# A nanobody against a Mesorhizobium DUF982 protein

The target was a DUF982 domain-containing protein from Mesorhizobium. Its binding site was largely helical, with hydrophobic side chains flanked by acidic and basic ones.

Target sequence: MSRSAKRKPVTLDEIEAGLDLIARLMEKFPREAELLTPHWRALVFQRDKRIEAATILAAAKERLTRSPDRTARQSS

Starting nanobody: DVQLVESGGGLVQPGGSLRLSCAASGFTSGIRAMGWFRQAPGKEREFIGAIIIILDGAFYAVSVKGRFTISRDNSKNTLYLQMNSLRPEDTAVYYCAAEKRLGSNRYNYRYYWGQGTLVTVSS

Predicted complex (target, then binder):
């Protein structure tokens, strides 16, 4: 499902910074810390999604560099 | 740096509604969260709620559950607090705050505060 074109892709660095922020908010506002757990899980999900996408793209790229059409010549 | 300016405070009757705005200006790149706090005379500052920018996700103090809503205008760097079903105990100076990441180090951050806007709930 695509979102508006105005939104820039969130980087892995920004996700990690968001997790650091949530950890600080939990420490600073202990009464509300449990209210932050859904946000923590959402960022973890986004992080895992980025890692998975990168793994998939790397695997796909590997298949292209191993393709017989690109790298193998018939024994000639 | 970042400047935060709250507006929209005033006198309102119990059961009424009021919408506060917080305009952020200056070097706003790097703001990771924005939130609302309030302080009644003689009391400690109380957390109301905040929005985590990367998630566009808000969370709220139990004291305002179901009555207050935080939203943000992505195009204007403006944070809103919609306050409904107001009670006399909601009377306070309301402050906007932001946490900004400084540079590439995730552990280098700074808090910014507005000057506050007074909300009085009284008949």
């Amino acid at each position: 499902m695509s979102r508006s074109a105005k939104r820039k892709p969130v980087t892995l660095d920004e996700i990690e910074a968001g997790l650091d922020l949530i950890a600080r908010l939990m420490e600073k506002f202990p009464r509300e810390a449990e209210l932050l757990t859904p946000h923590w899980r959402a960022l973890v999900f986004q992080r895992d999604k980025r890692i998975e996408a990168a793994t998939i793209l790397a695997a796909a790229k590997e298949r292209l560099t191993r393709s017989p059409d690109r790298t193998a010549r018939q024994s000639s | 740096d970042v400047q935060l300016v709250e507006s929209g405070g005033g006198l309102v009757q119990p059961g009424g509604s009021l919408r506060l705005s917080c305009a952020a200006s200056g070097f706003t790149s790097g703001i990771r969260a924005m939130g609302w706090f309030r302080q009644a005379p003689g009391k400690e500052r109380e957390f109301i709620g905040a929005i985590i920018i990367i998630l566009d996700g808000a969370f709220y103090a139990v004291s305002v559950k179901g009555r207050f809503t935080i939203s943000r205008d992505n195009s204007k760097n403006t944070l809103y607090l919609q306050m409904n079903s107001l009670r006399p105990e909601d009377t306070a100076v309301y402050y906007c705050a932001a946490e900004k990441r400084l540079g590439s180090n995730r552990y280098n951050y700074r808090y910014y505060w507005g000057q506050g806007t007074l909300v009085t709930v009284s008949s």

Residues are numbered sequentially along each chain, without an antibody scheme. All structures and effects on binding were computed rather than measured. Each candidate was made from, and compared with, the template, meaning the best design so far.

## 1. A58N and R101K

One would expect the A58N/R101K candidate to bind more weakly than the template. Ala58 in CDR2 had made a backbone hydrogen bond to target His39, and Arg101 in CDR3 a salt bridge to target Asp13. No reliable pose emerged, and neither edit could be singled out.

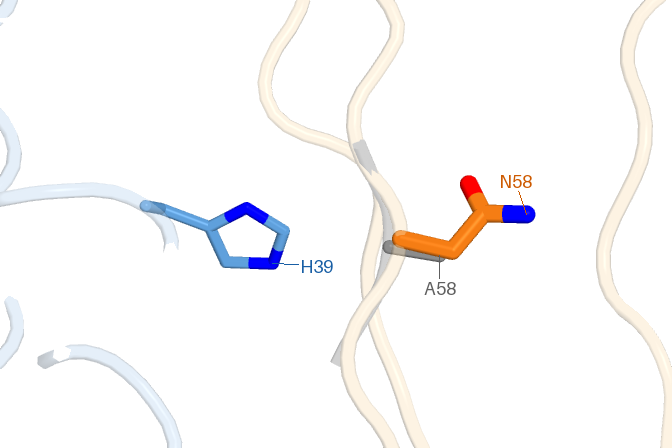
A58N beside target His39, with the old side chain gray, the new one orange and the target blue. The close-ups each come from a single predicted structure, whose polar contacts are dashed; the text goes by what most predictions agree on, which may be fewer bonds.

## 2. I52N and I54M

What I52N with I54M did to predicted binding was reduce it sharply. In CDR2, Ile52 had rested against target Ile22, Leu25 and His39, and Ile54 against target Val10, Glu14, Ile15 and Leu43. The new pose was uncertain, but polar asparagine and flexible methionine may have fitted this largely hydrophobic surface poorly.

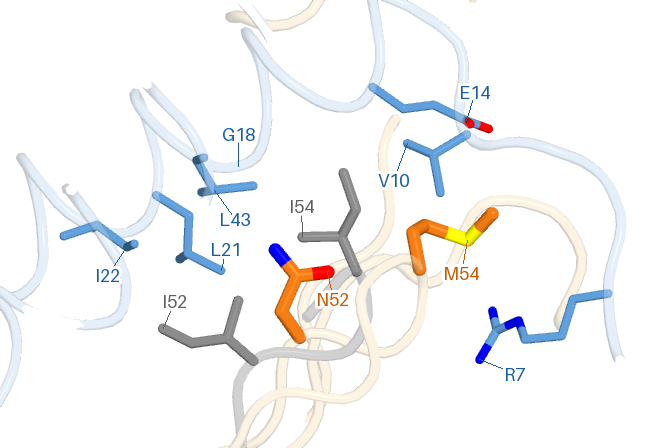
I52N and I54M among target Val10, Glu14, Leu21, Ile22 and Leu43.

## 3. I54Y and A58L

As for I54Y with A58L, modelled binding suffered. Both enlarged CDR2 side chains, one by target Val10 and Leu43, the other by target His39. Crowding was plausible, though there was no dependable structure to show it.

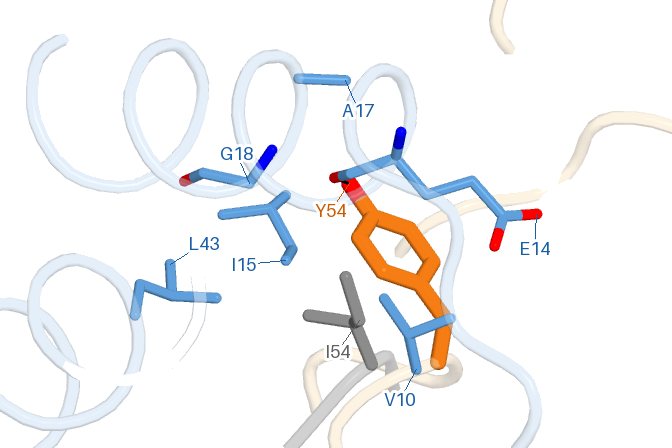
I54Y among target Val10, Glu14, Ile15 and Leu43.

## 4. F59V and E99Y

The prediction was that F59V with E99Y weakened binding. Phe59 in CDR2 had lain against target Leu25, Leu36 and His39, while Glu99 in CDR3 paired with target Arg24. The pose was unresolved, and losing either the ring or the charge could have been responsible.

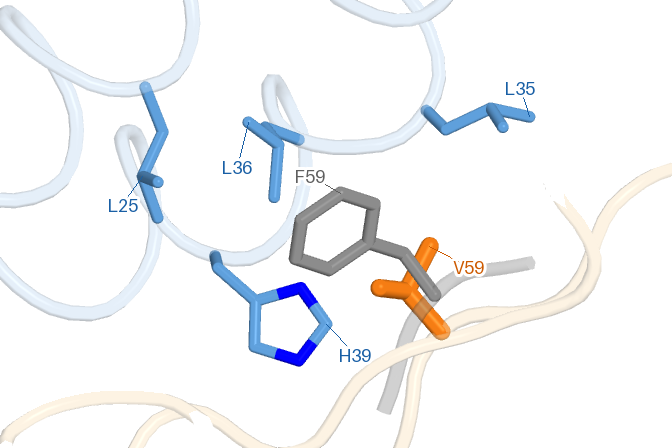
F59V near target Leu25, Leu35, Leu36 and His39.

## 5. R101W

One would expect R101W to loosen the nanobody's hold. Tryptophan gave up the salt bridge to target Asp13 and settled against target Ala17, which binder Arg106 stopped touching. A small hydrophobic contact apparently could not replace the charge pair.

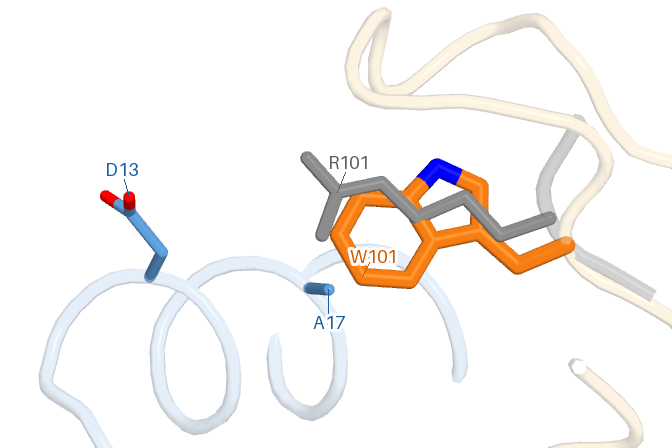
R101W beside target Asp13 and Ala17.

## 6. F59L

The computed effect of F59L was to reduce binding. Leucine kept this CDR2 position hydrophobic, but the complex could not be modelled with confidence. The broad phenyl ring probably covered target Leu25 and Leu36 better.

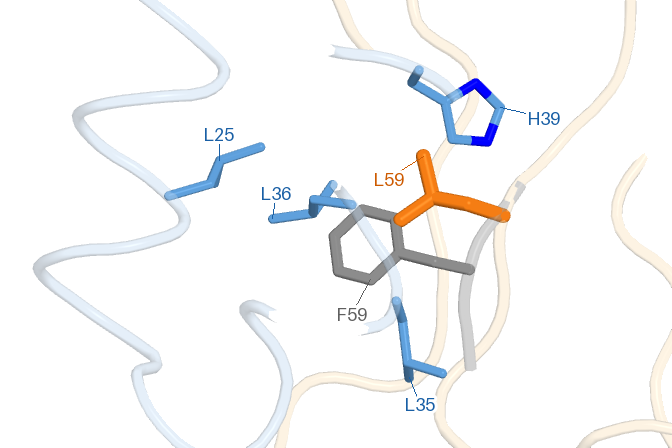
F59L near target Leu25, Leu35, Leu36 and His39.

## 7. D56R

On the matter of D56R, predicted binding suffered. The edit reversed a charge in CDR2, where Asp56 had no consistent target partner. With the new pose also uncertain, contacts did not explain the loss.

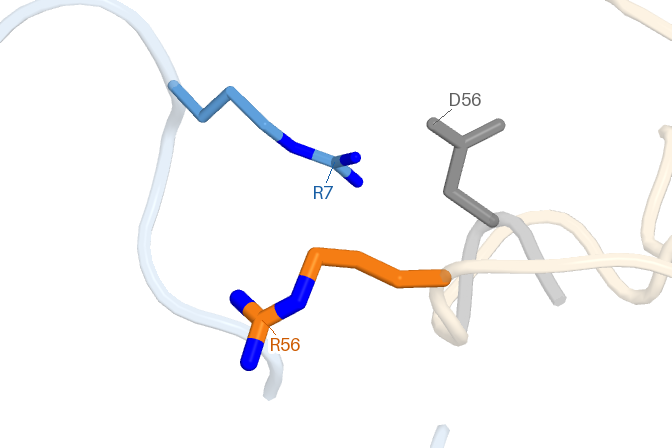
D56R with target Arg7.

## 8. G57A and Y111R

The expectation was that G57A with Y111R greatly weakened binding. Gly57 in CDR2 had only grazed target His39, and Tyr111 in CDR3 target Lys28. Arginine may have repelled that lysine, although no trustworthy pose supported this inference.

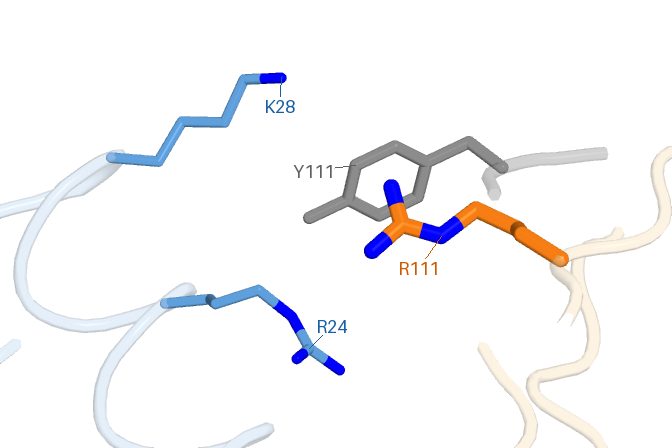
Y111R near target Arg24 and Lys28.

## 9. R32W

One would expect the R32W candidate to bind about as tightly as the template. Arg32 in CDR1 had skimmed target Glu14, Ala17 and Leu21. Tryptophan sat more firmly on the latter two, and binder Arg106 gained packing against target Asp20. However, binder Ile54 lost target Val10, Glu14 and Ile15. Gains and losses seemingly cancelled, and the starting design remained the template.

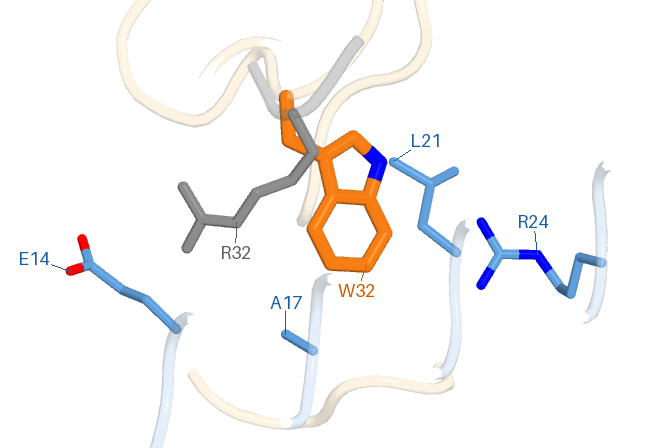
R32W among target Glu14, Ala17, Leu21 and Arg24.

## 10. G57A and A58P

What G57A with A58P did to predicted binding was improve it, and both edits entered the template. Contacts hardly changed: binder Ala57 brushed target His39, and binder Pro58 kept the backbone hydrogen bond to it. Alanine and proline both restrict backbone motion, so they may have steadied CDR2 in its bound shape. Neither was tested alone, but the result cast more suspicion on Y111R in candidate 8.

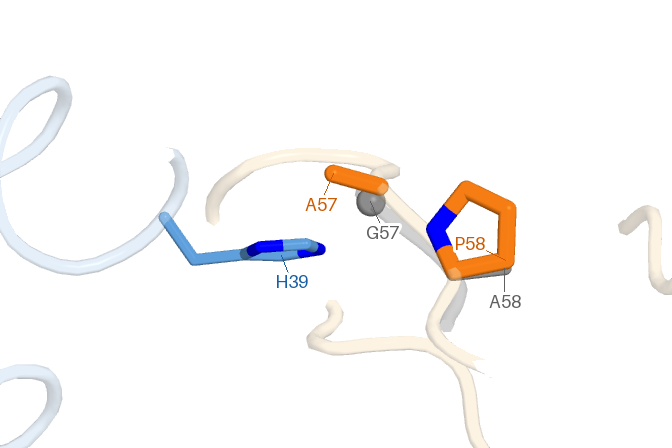
G57A and A58P beside target His39.

## 11. E99Y

With E99Y alone, modelled binding suffered. Tyrosine touched target Leu21 and Arg24 and hydrogen-bonded to the latter, but the salt bridge was gone. Binder Arg32 also lost its contacts with target Ala17. An opposite charge evidently suited target Arg24 better than a neutral partner did.

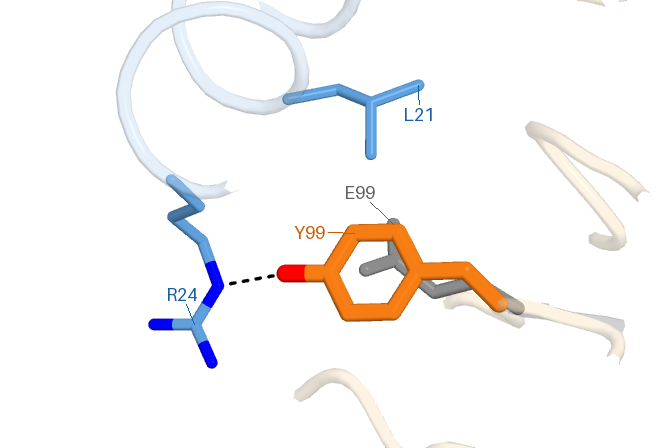
E99Y beside target Leu21 and Arg24.

## 12. A57H and Y109Q

The prediction was that A57H with Y109Q weakened binding severely. Tyr109 in CDR3 had lain against target Arg24 and hydrogen-bonded to it. Losing that ring, or crowding target His39 with a new histidine, could have been costly, but the pose was too uncertain to tell.

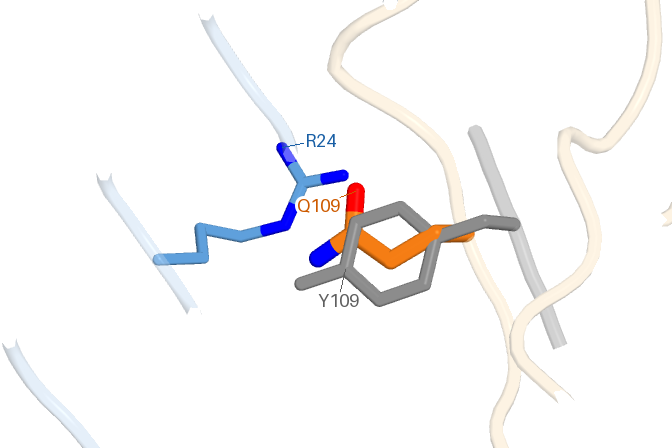
Y109Q beside target Arg24.

## 13. I54W and R106Y

One would expect the I54W/R106Y candidate to bind far more weakly. In the template, Arg106 of CDR3 formed salt bridges with target Asp13 and Asp20, which tyrosine could not do. Tryptophan may also have overfilled the space by target Val10, Ile15 and Leu43. No convincing pose emerged to separate these explanations.

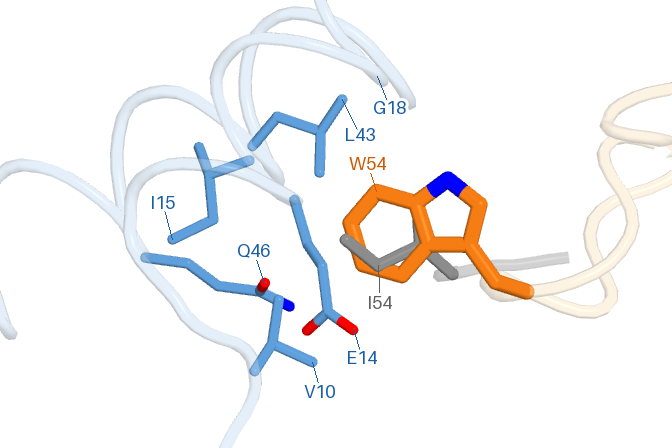
I54W among target Val10, Glu14, Ile15, Leu43 and Gln46.

## 14. R32E

What R32E did to computed binding was reduce it. Binder Arg32 had sat close to the like charge of target Arg24, and glutamate turned that encounter into a salt bridge. Yet the packing and backbone hydrogen bond with target Ala17 disappeared, as did hydrogen bonds from binder Val62 to target Glu32 and binder Tyr109 to target Arg24. The new charge pair apparently cost more than it returned.

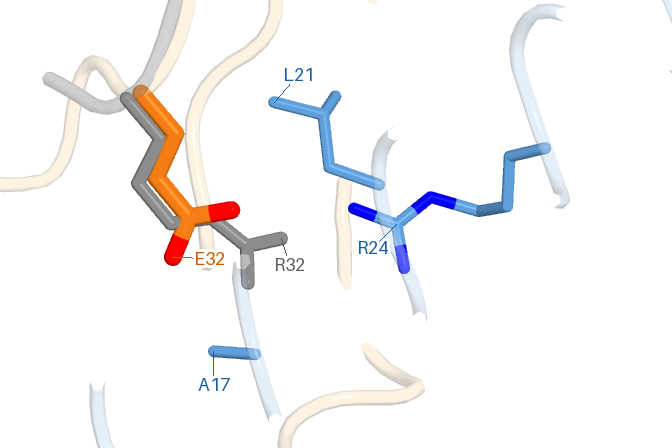
R32E near target Ala17, Leu21 and Arg24.

## 15. R32Q and Y111E

As for R32Q with Y111E, predicted binding improved, and this candidate became the template. Binder Gln32 kept the hydrogen bond to the backbone of target Ala17 without placing a positive charge beside target Arg24. Binder Glu111 formed a salt bridge with target Lys28.

Elsewhere, binder Arg101 gained contact with target Ala17, while binder Arg106 lost its bridge to target Asp13 and binder Tyr109 its hydrogen bond. Better charge matching probably outweighed these losses, though neither edit could be credited alone.

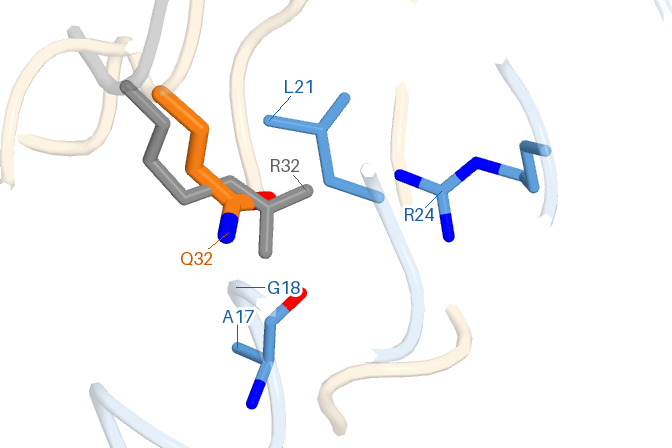
R32Q near target Ala17, Gly18, Leu21 and Arg24.

## 16. A33L

The expectation was that A33L strengthened binding, so it was carried forward. Ala33 in CDR1 had reached only target Leu21, whereas leucine also reached target Leu25, presumably burying more hydrophobic surface. Binder Gln32 lost its hydrogen bond to target Ala17, and framework Val62 replaced framework Phe47 in packing against target Glu32.

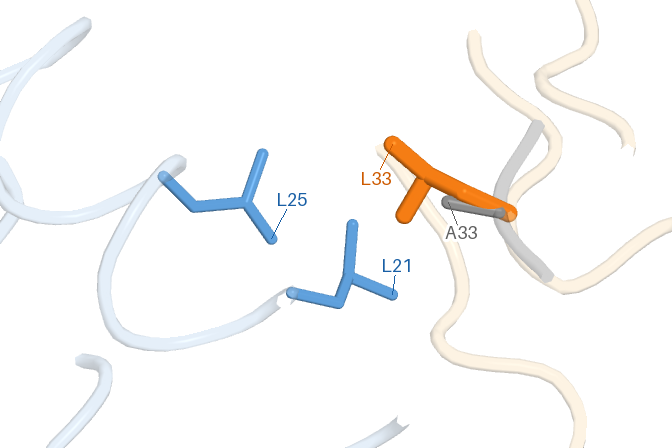
A33L beside target Leu21 and Leu25.

## 17. Q32L and L33A

One would expect the Q32L/L33A candidate to bind less tightly. Binder Leu32 only skimmed target Leu21 and Arg24, whereas glutamine had rested against that leucine. Binder Ala33 no longer reached target Leu25, and binder Arg101 lost target Ala17. A leucine in CDR1 seemed useful only where it could meet the hydrophobic patch.

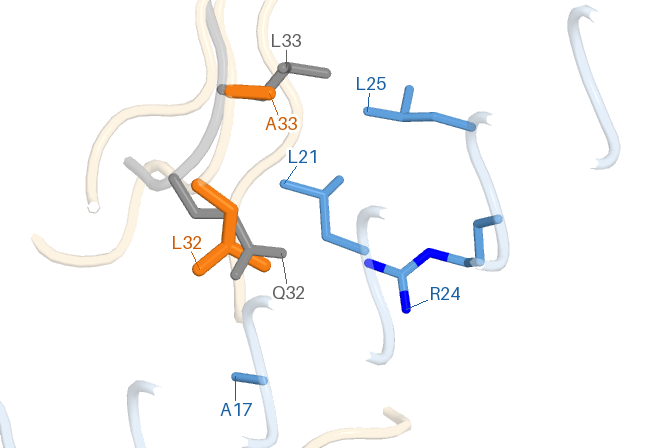
Q32L and L33A near target Ala17, Leu21, Arg24 and Leu25.

## 18. F59Y

The modelled effect of F59Y was to reduce binding. Tyrosine still touched target Leu25 and Leu36 and added target Glu32, so the contacts alone did not explain the decline. Partly burying a hydroxyl among hydrophobic side chains may have carried a penalty.

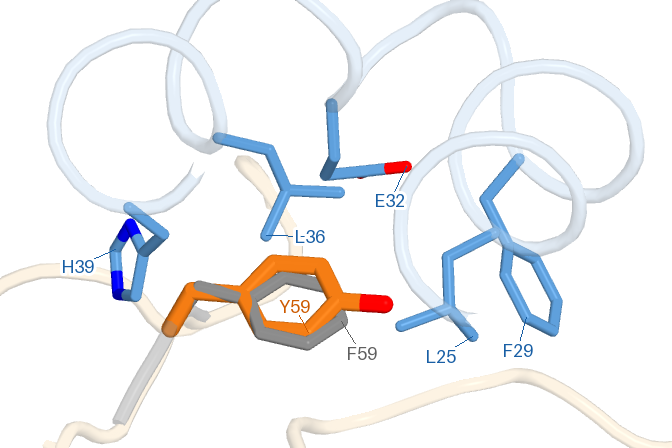
F59Y among target Leu25, Phe29, Glu32, Leu36 and His39.

## What the predictions favored

The best design was candidate 16, carrying R32Q, A33L, G57A, A58P and Y111E. It was predicted to bind far better than the starting nanobody, with moderate confidence in the modelled interface.

Final sequence: DVQLVESGGGLVQPGGSLRLSCAASGFTSGIQLMGWFRQAPGKEREFIGAIIIILDAPFYAVSVKGRFTISRDNSKNTLYLQMNSLRPEDTAVYYCAAEKRLGSNRYNYREYWGQGTLVTVSS

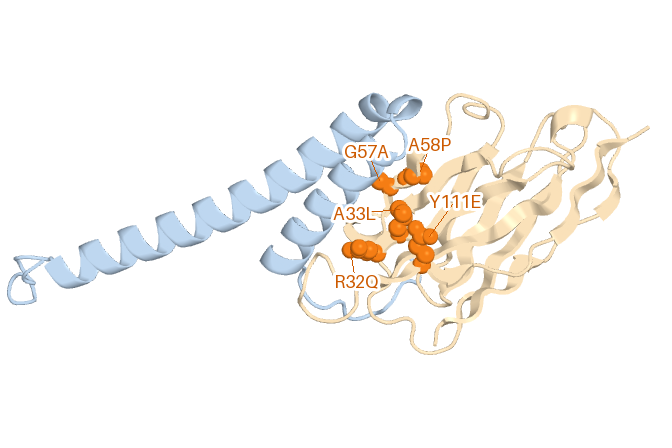
The final complex, with the target pale blue, the binder pale orange and side chains that differ from the start as orange spheres.

The predictions favored a closely fitted hydrophobic center. Binder Leu33 covered target Leu21 and Leu25, binder Ile52 and Ile54 reached target Ile22, Ile15 and Leu43, and binder Phe59 met target Leu25 and Leu36. Framework Phe37 and Phe47, never edited, lay against target Phe29. The binder's Ala57 and Pro58 were favored as a pair, perhaps for stiffening CDR2.

Around that center, the predictions favored complementary charges: binder Glu99 and Glu111 opposite target Arg24 and Lys28, and binder Arg101 and Arg106 opposite target Asp13 and Asp20. Binder Tyr109 also rested on target Arg24, and neutral glutamine at binder position 32 was favored in combination with Glu111.

On the binder, they disfavored trading salt bridges for aromatic rings, shrinking Phe59 or giving it a hydroxyl, and placing glutamate at 32 or arginine at 56. Replacing Ile52, Ile54 or Tyr109, or putting arginine at 111, also fared poorly, though these were only tested alongside other edits.